Client: The target is a bacterial cytoplasmic protein: MSECFRVRVECYAGYRGEEAPRRFTLGEKSTEVEEVLDRWLAPDHRYFKVRDPEGATYIMRQDVESQSWELILYDDGNA

The starting minibinder is: SLEEIIARLREAFERARESGNERDLEPATLNQALYTLIFEGRDRYGIRFSEAETAFVMRIADEVLREDPDATYAEFRDRLLAKLAAQ

The predicted pose of the binder on its target:
């Protein structure tokens, strides 16, 4: 799971007009974003840490050049 | 193994310092810096951590930050490596 997983991400205009993930789809499963817990920039990627309605957390990144999204970390919170 | 995780993490920190990429690792929070080190390090240095290894490192990092929320990057790095070695 440190491996890259392509995801499709739907965004909304967040604070100060910045786009933030609203929902993402991995394979055939769509997941709603309940809360954006953290966000930060790296030179090549925009990172978002989010939580779904069931309490699982995810880190996704968007490649700045290609605009494509990857899921790079998943934690179901029940470990 | 734990020893392998520590070695890879130590190398990732060193490669970021040597290459001048530490600017990318000094964002607003140390958690962000560590995530950036791990994920950008895969792309830049070929140093890979599994999902389980990443989660473990971040859990220990959270403990370090709870003990000293005002740690500098260098203090955080050193304490993280030391706490991992004590596991």
């Amino acid at each position: 799971m440190s491996e890259c997983f392509r995801v499709r991400v739907e965004c909304y205009a967040g604070y100060r007009g910045e786009e933030a993930p609203r929902r993402f789809t991995l394979g055939e499963k769509s997941t709603e974003v309940e809360e954006v817990l953290d966000r930060w920039l790296a030179p090549d990627h925009r990172y978002f840490k989010v939580r779904d309605p069931e309490g699982a957390t995810y880190i996704m990144r968007q490649d700045v050049e290609s605009q494509s999204w990857e899921l790079i970390l998943y934690d179901d919170g029940n470990a | 193994s734990l020893e392998e995780i520590i070695a890879r993490l130590r190398e990732a920190f060193e490669r970021a310092r040597e290459s001048g990429n530490e600017r990318d690792l000094e964002p607003a929070t140390l958690n962000q810096a560590l995530y950036t080190l791990i994920f950008e390090g895969r792309d830049r240095y070929g140093i890979r951590f599994s999902e389980a290894e990443t989660a473990f490192v971040m859990r220990i990092a959270d403990e370090v930050l709870r003990e000293d929320p005002d740690a500098t990057y260098a203090e955080f790095r050193d304490r993280l490596l030391a706490k991992l070695a004590a596991q």

What is the site like?

Consultant: It is mostly strands, where the target's Trp40, Tyr47, Ile59, Ile72 and Leu73 offer nonpolar surface alongside charged Asp38, Arg61 and Asp75. Loops add Glu3 to Phe5, Pro43 and Asp44. All structures and binding changes here are computed, not measured.

Client: Can S50G, in a binder loop, out-bind the start, our first baseline?

Consultant: No, it is predicted to fall short. Neither design docks reliably, so contacts cannot explain why.

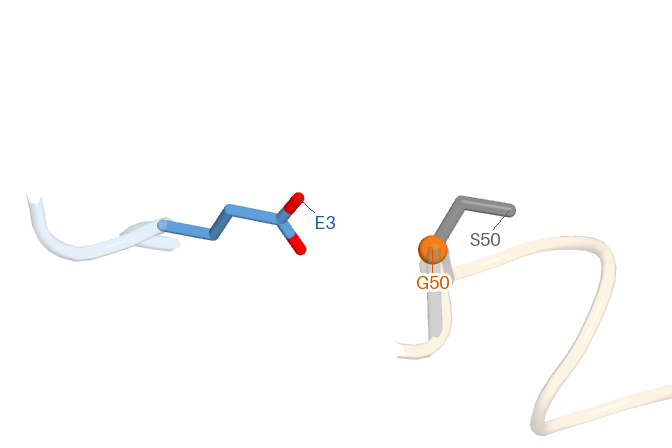
S50G near target Glu3, with the old binder overlaid on the new pose, the old side chain gray, the new residue orange and the target blue. In every panel, a dashed line is a polar contact in that particular model; some don't hold up in repeat predictions, and the text doesn't count them.

Client: How would you classify D24T/F39M, in helices 2 and 3?

Consultant: As affinity-reducing, by prediction. Placement stays uncertain, and neither edit can be singled out.

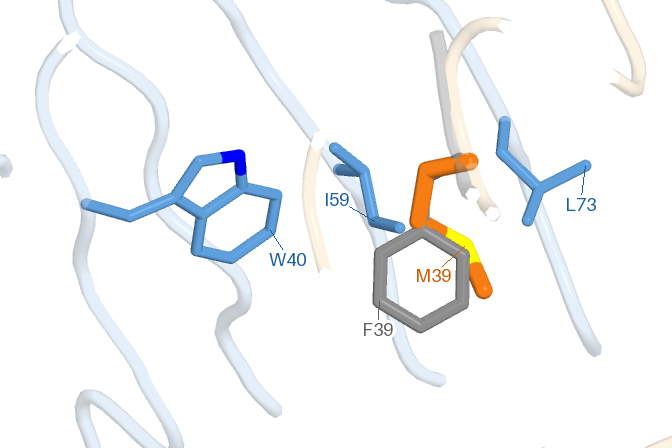
F39M near target Trp40, Ile59 and Leu73, with the old binder overlaid on the new pose.

Client: Does binding rise after E40M/R42M, in helix 3?

Consultant: No, predicted binding falls. Two charges are removed, but there is no dependable pose to interpret.

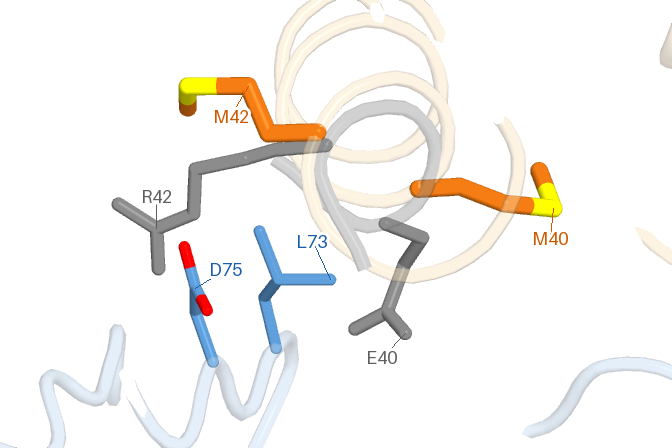
E40M/R42M near target Leu73 and Asp75, with the old binder overlaid on the new pose.

Client: Does E51W, in helix 4, reduce affinity?

Consultant: No, computed affinity increases, and this becomes the baseline. The binder now has a defined pose: Trp51 lies against target Glu3, Phe5, Ile72, Leu73 and Tyr74, hydrogen-bonding to the backbones of Glu3 and Ile72. Its broad ring probably anchors the interface.

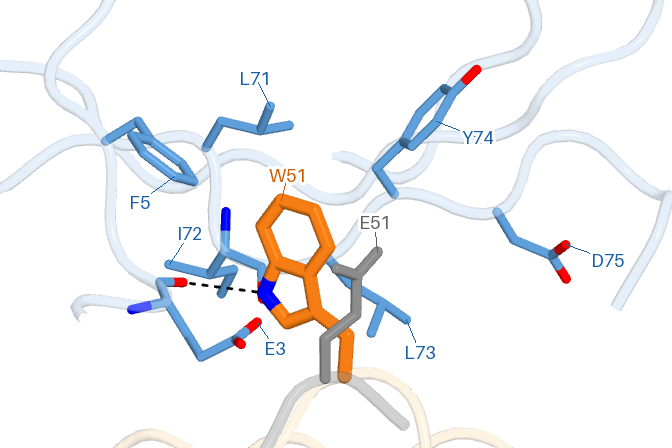
E51W with target Glu3, Phe5 and Leu71 to Asp75.

Client: Binder Thr54, in helix 4, touches target Leu73. Does T54F weaken or strengthen binding?

Consultant: It weakens predicted binding greatly, and the pose becomes uncertain. There may be no room for a ring here.

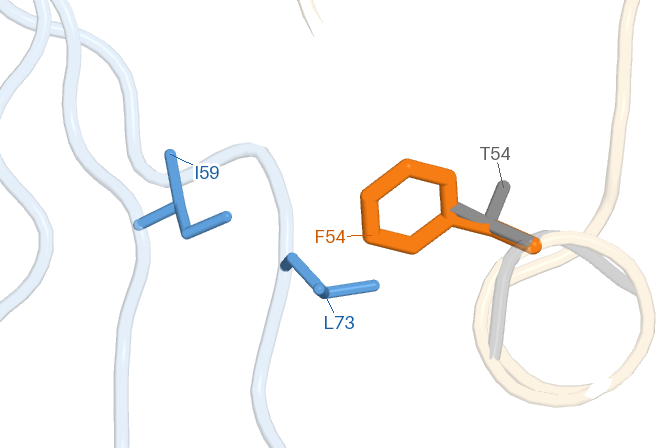
T54F overlaid on the baseline pose, near target Ile59 and Leu73.

Client: Its neighbour Ala55 has no lasting target contact. Can A55L out-bind the baseline?

Consultant: Yes, it is predicted to, and the edit is kept. Leu55 reaches target Leu73 and Asp75. Binder Phe39 also meets that leucine, and binder Arg44 gains a salt bridge to target Asp44, so the longer side chain may help seat both helices.

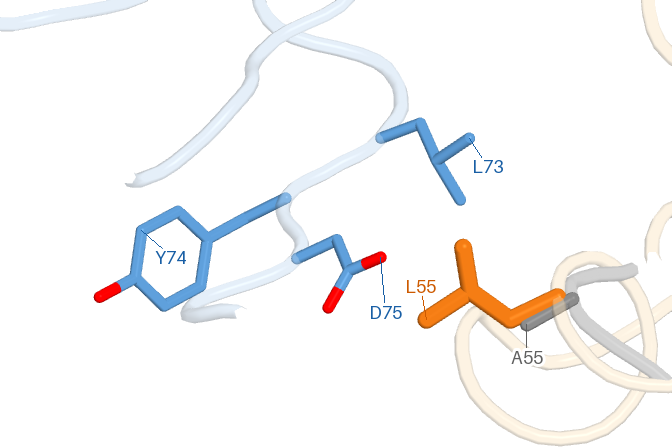
A55L with target Leu73, Tyr74 and Asp75.

Client: In helix 3, binder Phe39 rests on target Tyr47, Ile59, Ile72 and Leu73. Target Arg61 hydrogen-bonds to its backbone and pairs with binder Asp43. How does F39V/D43L classify?

Consultant: As strongly affinity-reducing in the prediction, with no reliable docking. Losing the ring, the salt bridge or both could be responsible.

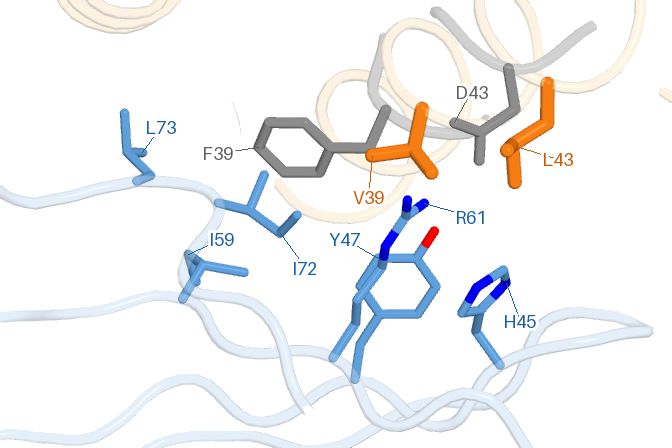
F39V/D43L with target Tyr47, Ile59, Arg61, Ile72 and Leu73.

Client: Binder Glu26 in helix 2 and Pro27 in the following loop make no consistent target contact. Does binding rise after E26K/P27I?

Consultant: No, modelled binding falls sharply and placement becomes unclear. Contacts don't explain it; perhaps the rigid proline shapes the loop.

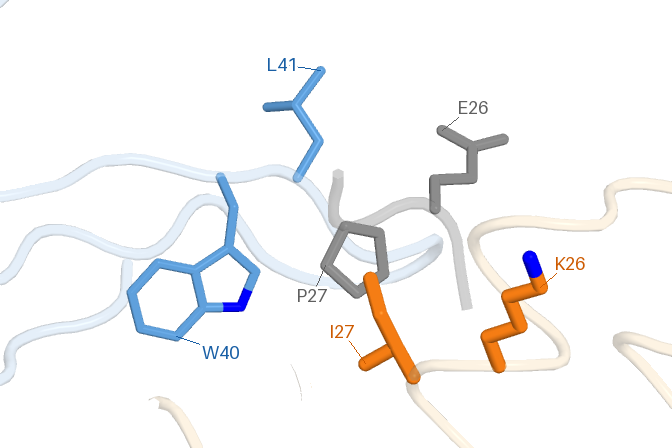
E26K/P27I overlaid on the baseline pose, near target Trp40 and Leu41.

Client: In helix 2, binder Asn21 has no regular target partner, while Asp24 touches target Pro43. Does N21F/D24L reduce affinity?

Consultant: No, expected affinity increases, and both edits join the baseline. Both new residues lie against target Pro43, whose nonpolar ring plausibly suits them, though neither earns separate credit. Binder Gln32 stops packing against target Asp38, and binder Glu40 loses its salt bridge to target Arg61.

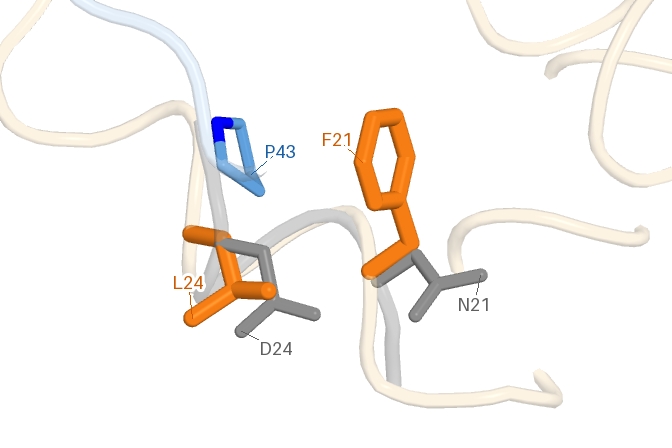
N21F/D24L with target Pro43.

Client: Binder Phe49, in a loop, has no stable hold on the target. Does F49Y weaken or strengthen binding?

Consultant: It weakens computed binding greatly. Tyrosine finds no hold either, and the bridge from binder Arg44 to target Asp44 disappears. The added hydroxyl may disturb the binder's own packing.

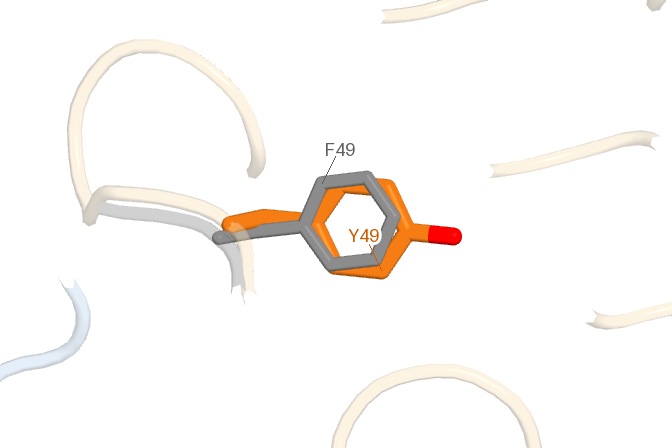
F49Y, with no target residue near enough to draw.

Client: Binder Trp51 now covers target Glu3, Phe5 and Leu71 to Tyr74. Can the reversion W51E out-bind the baseline?

Consultant: No, it is predicted to fall far short. Glutamate touches only target Leu73 and Tyr74, hydrogen-bonding to the latter's backbone. It apparently cannot replace the ring's wide coverage.

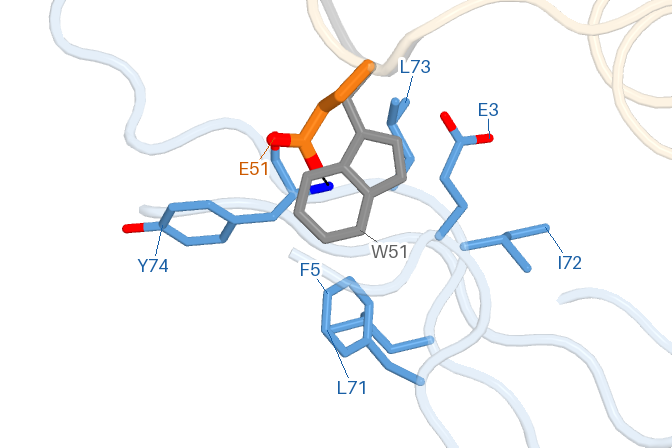
W51E with target Glu3, Phe5 and Leu71 to Tyr74.

Client: Binder Arg42, in helix 3, leans on target Cys4, close to the like charge of target Arg61. How would you classify R42K?

Consultant: As affinity-reducing, by prediction. Lysine remains near that charge but loses the cysteine contact, and binder Glu40 stops packing against target Tyr47. Binder Gln32 regains target Asp38, but arginine's reach may matter more.

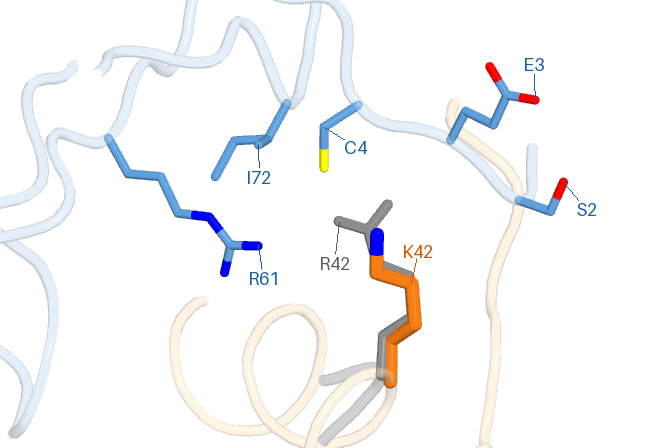
R42K with target Glu3, Cys4, Arg61 and Ile72.

Client: Binder Tyr35, in helix 3, sits on target Trp40, Ile59 and Leu73, sharing a patch with binder Phe39. Does binding rise after Y35W/F39I?

Consultant: No, predicted binding drops steeply, leaving no trustworthy pose. Both replacements are hydrophobic, so shape probably matters, though either could be at fault.

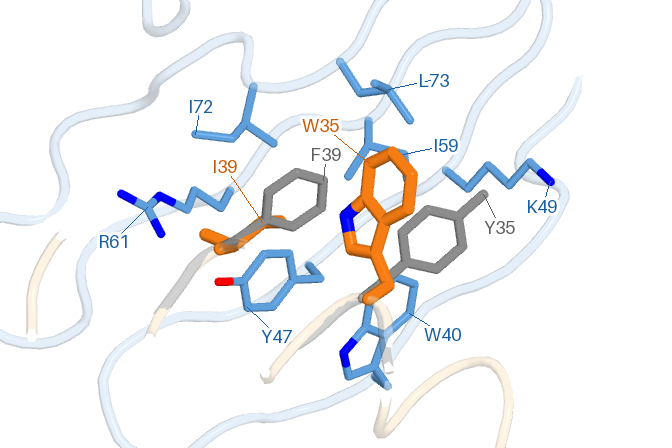
Y35W/F39I overlaid on the baseline pose, near target Trp40, Tyr47, Ile59 and Leu73.

Client: Binder Glu40 hydrogen-bonds to target His45 and Tyr47 but lies near the target's negative Asp44. Does E40W reduce affinity?

Consultant: Yes, computed affinity decreases greatly, and docking becomes uncertain. Those hydrogen bonds likely outweigh the repulsion, and tryptophan may also crowd the site.

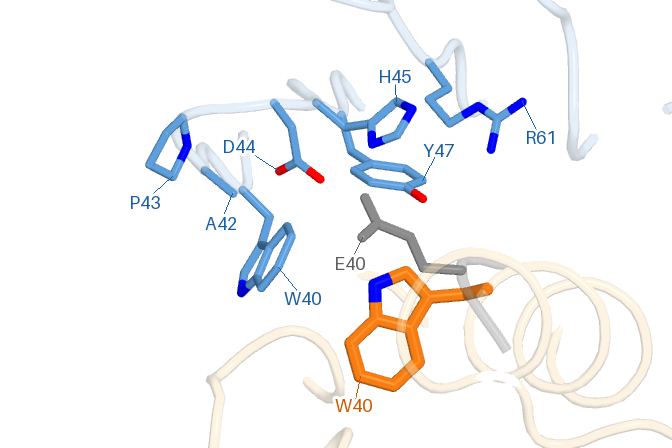
E40W with target Asp44, His45, Tyr47 and Arg61.

Client: Does W51R, replacing the ring between the target's Glu3 loop and Ile72 strand, weaken or strengthen binding?

Consultant: It weakens modelled binding severely. Arginine contacts target Tyr74 and forms a salt bridge with target Asp76, but abandons the loop. With either charge faring poorly, aromatic packing seems the need here.

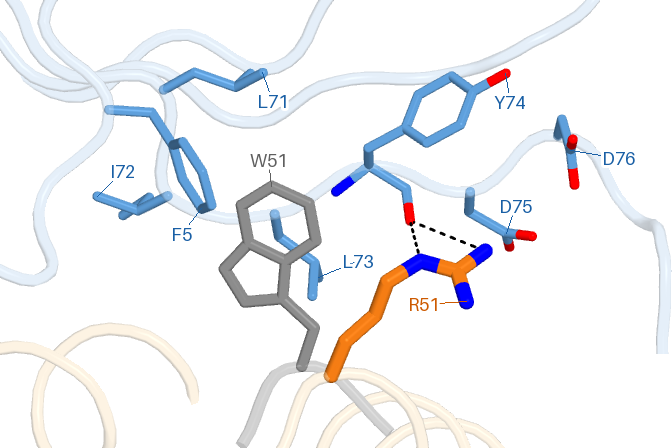
W51R with target Phe5 and Leu71 to Asp76.

Client: Binder Phe39 still spans target Tyr47, Ile59, Ile72 and Leu73. Can F39W out-bind the baseline?

Consultant: No, this mutant is expected to fall far short. Tryptophan keeps only Ile72 of that patch and meets target Cys4, which binder Arg42 loses. The larger ring probably cannot fit phenylalanine's seat.

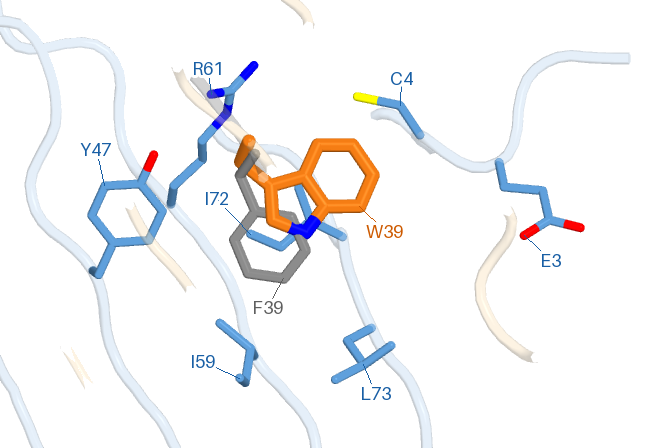
F39W with target Cys4, Tyr47, Ile59, Ile72 and Leu73.

Client: Binder Glu40 engages target His45 and Tyr47, and binder Arg42 touches target Cys4. How does E40L/R42K classify?

Consultant: As strongly affinity-reducing in the prediction, without a settled pose. R42K alone costs less, suggesting that leucine, whose side chain cannot hydrogen-bond, adds to the damage.

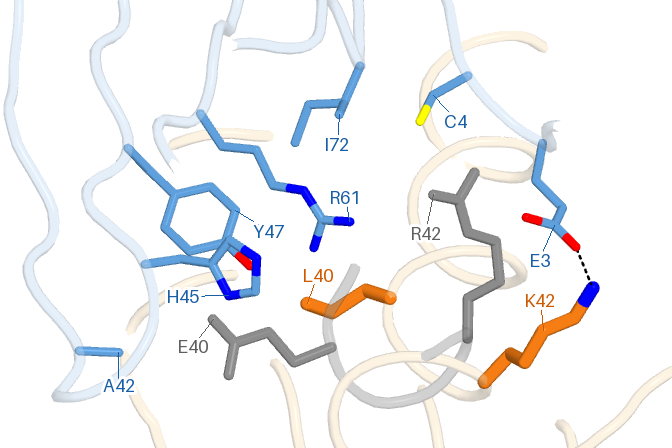
E40L/R42K with target Cys4, His45, Tyr47 and Arg61.

Client: Binder Ala33, in helix 3, has no persistent target contact, whereas Phe39 covers the patch around target Ile59. Does binding rise after A33G/F39I?

Consultant: No, predicted binding falls a long way, and placement is unresolved. Glycine may loosen the helix, and isoleucine may fill the patch poorly; this mutant cannot separate the two.

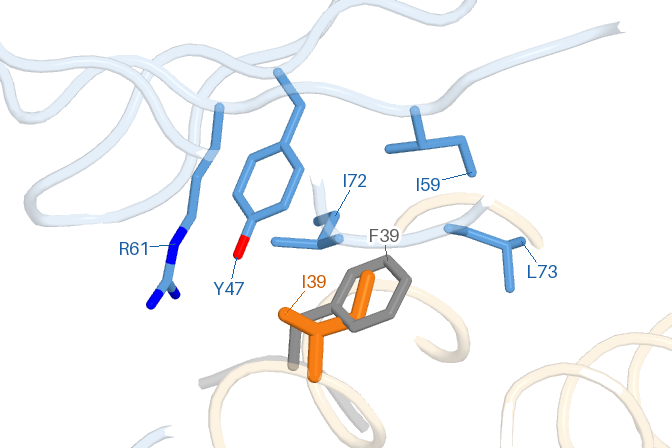
F39I with target Tyr47, Ile59, Ile72 and Leu73.

Client: Which design comes out best?

Consultant: N21F/D24L/E51W/A55L, predicted to bind far better than the start, with a confidently modelled interface: SLEEIIARLREAFERARESGFERLLEPATLNQALYTLIFEGRDRYGIRFSWAETLFVMRIADEVLREDPDATYAEFRDRLLAKLAAQ

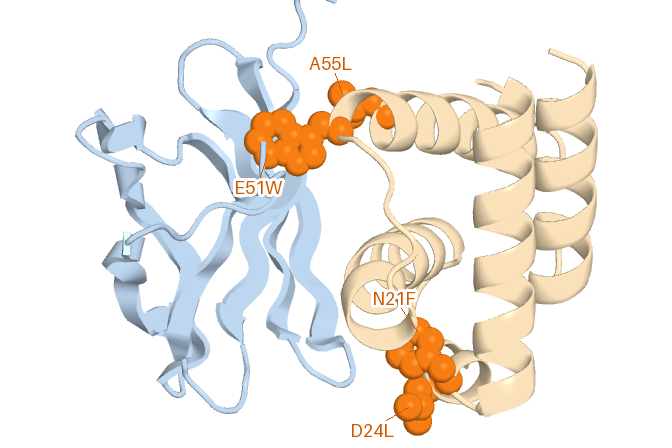
The final complex, with the target pale blue, the binder pale orange and side chains that differ from the start as orange spheres.

Client: So what does this target want from a binder?

Consultant: The predictions favor well-fitted nonpolar side chains: tryptophan at binder position 51 between the target's Glu3 loop and Ile72 strand, leucine at 55 on target Leu73, and phenylalanine at 39 over target Tyr47 and Ile59. Binder Tyr35 on target Trp40, and binder Phe21 and Leu24 on target Pro43, also look useful, though only paired edits support them.

Around that core, they favor polar partners: binder Glu40 for target His45 and Tyr47, and binder Arg42 reaching target Cys4. The best model also pairs binder Asp43 with target Arg61, and binder Arg44 with target Asp44.

They disfavor charge at binder position 51, bigger rings at 39, aromatic bulk at 40 or 54, and tyrosine at 49. Even residues off the interface, such as the binder's Glu26 and Pro27, deserve caution.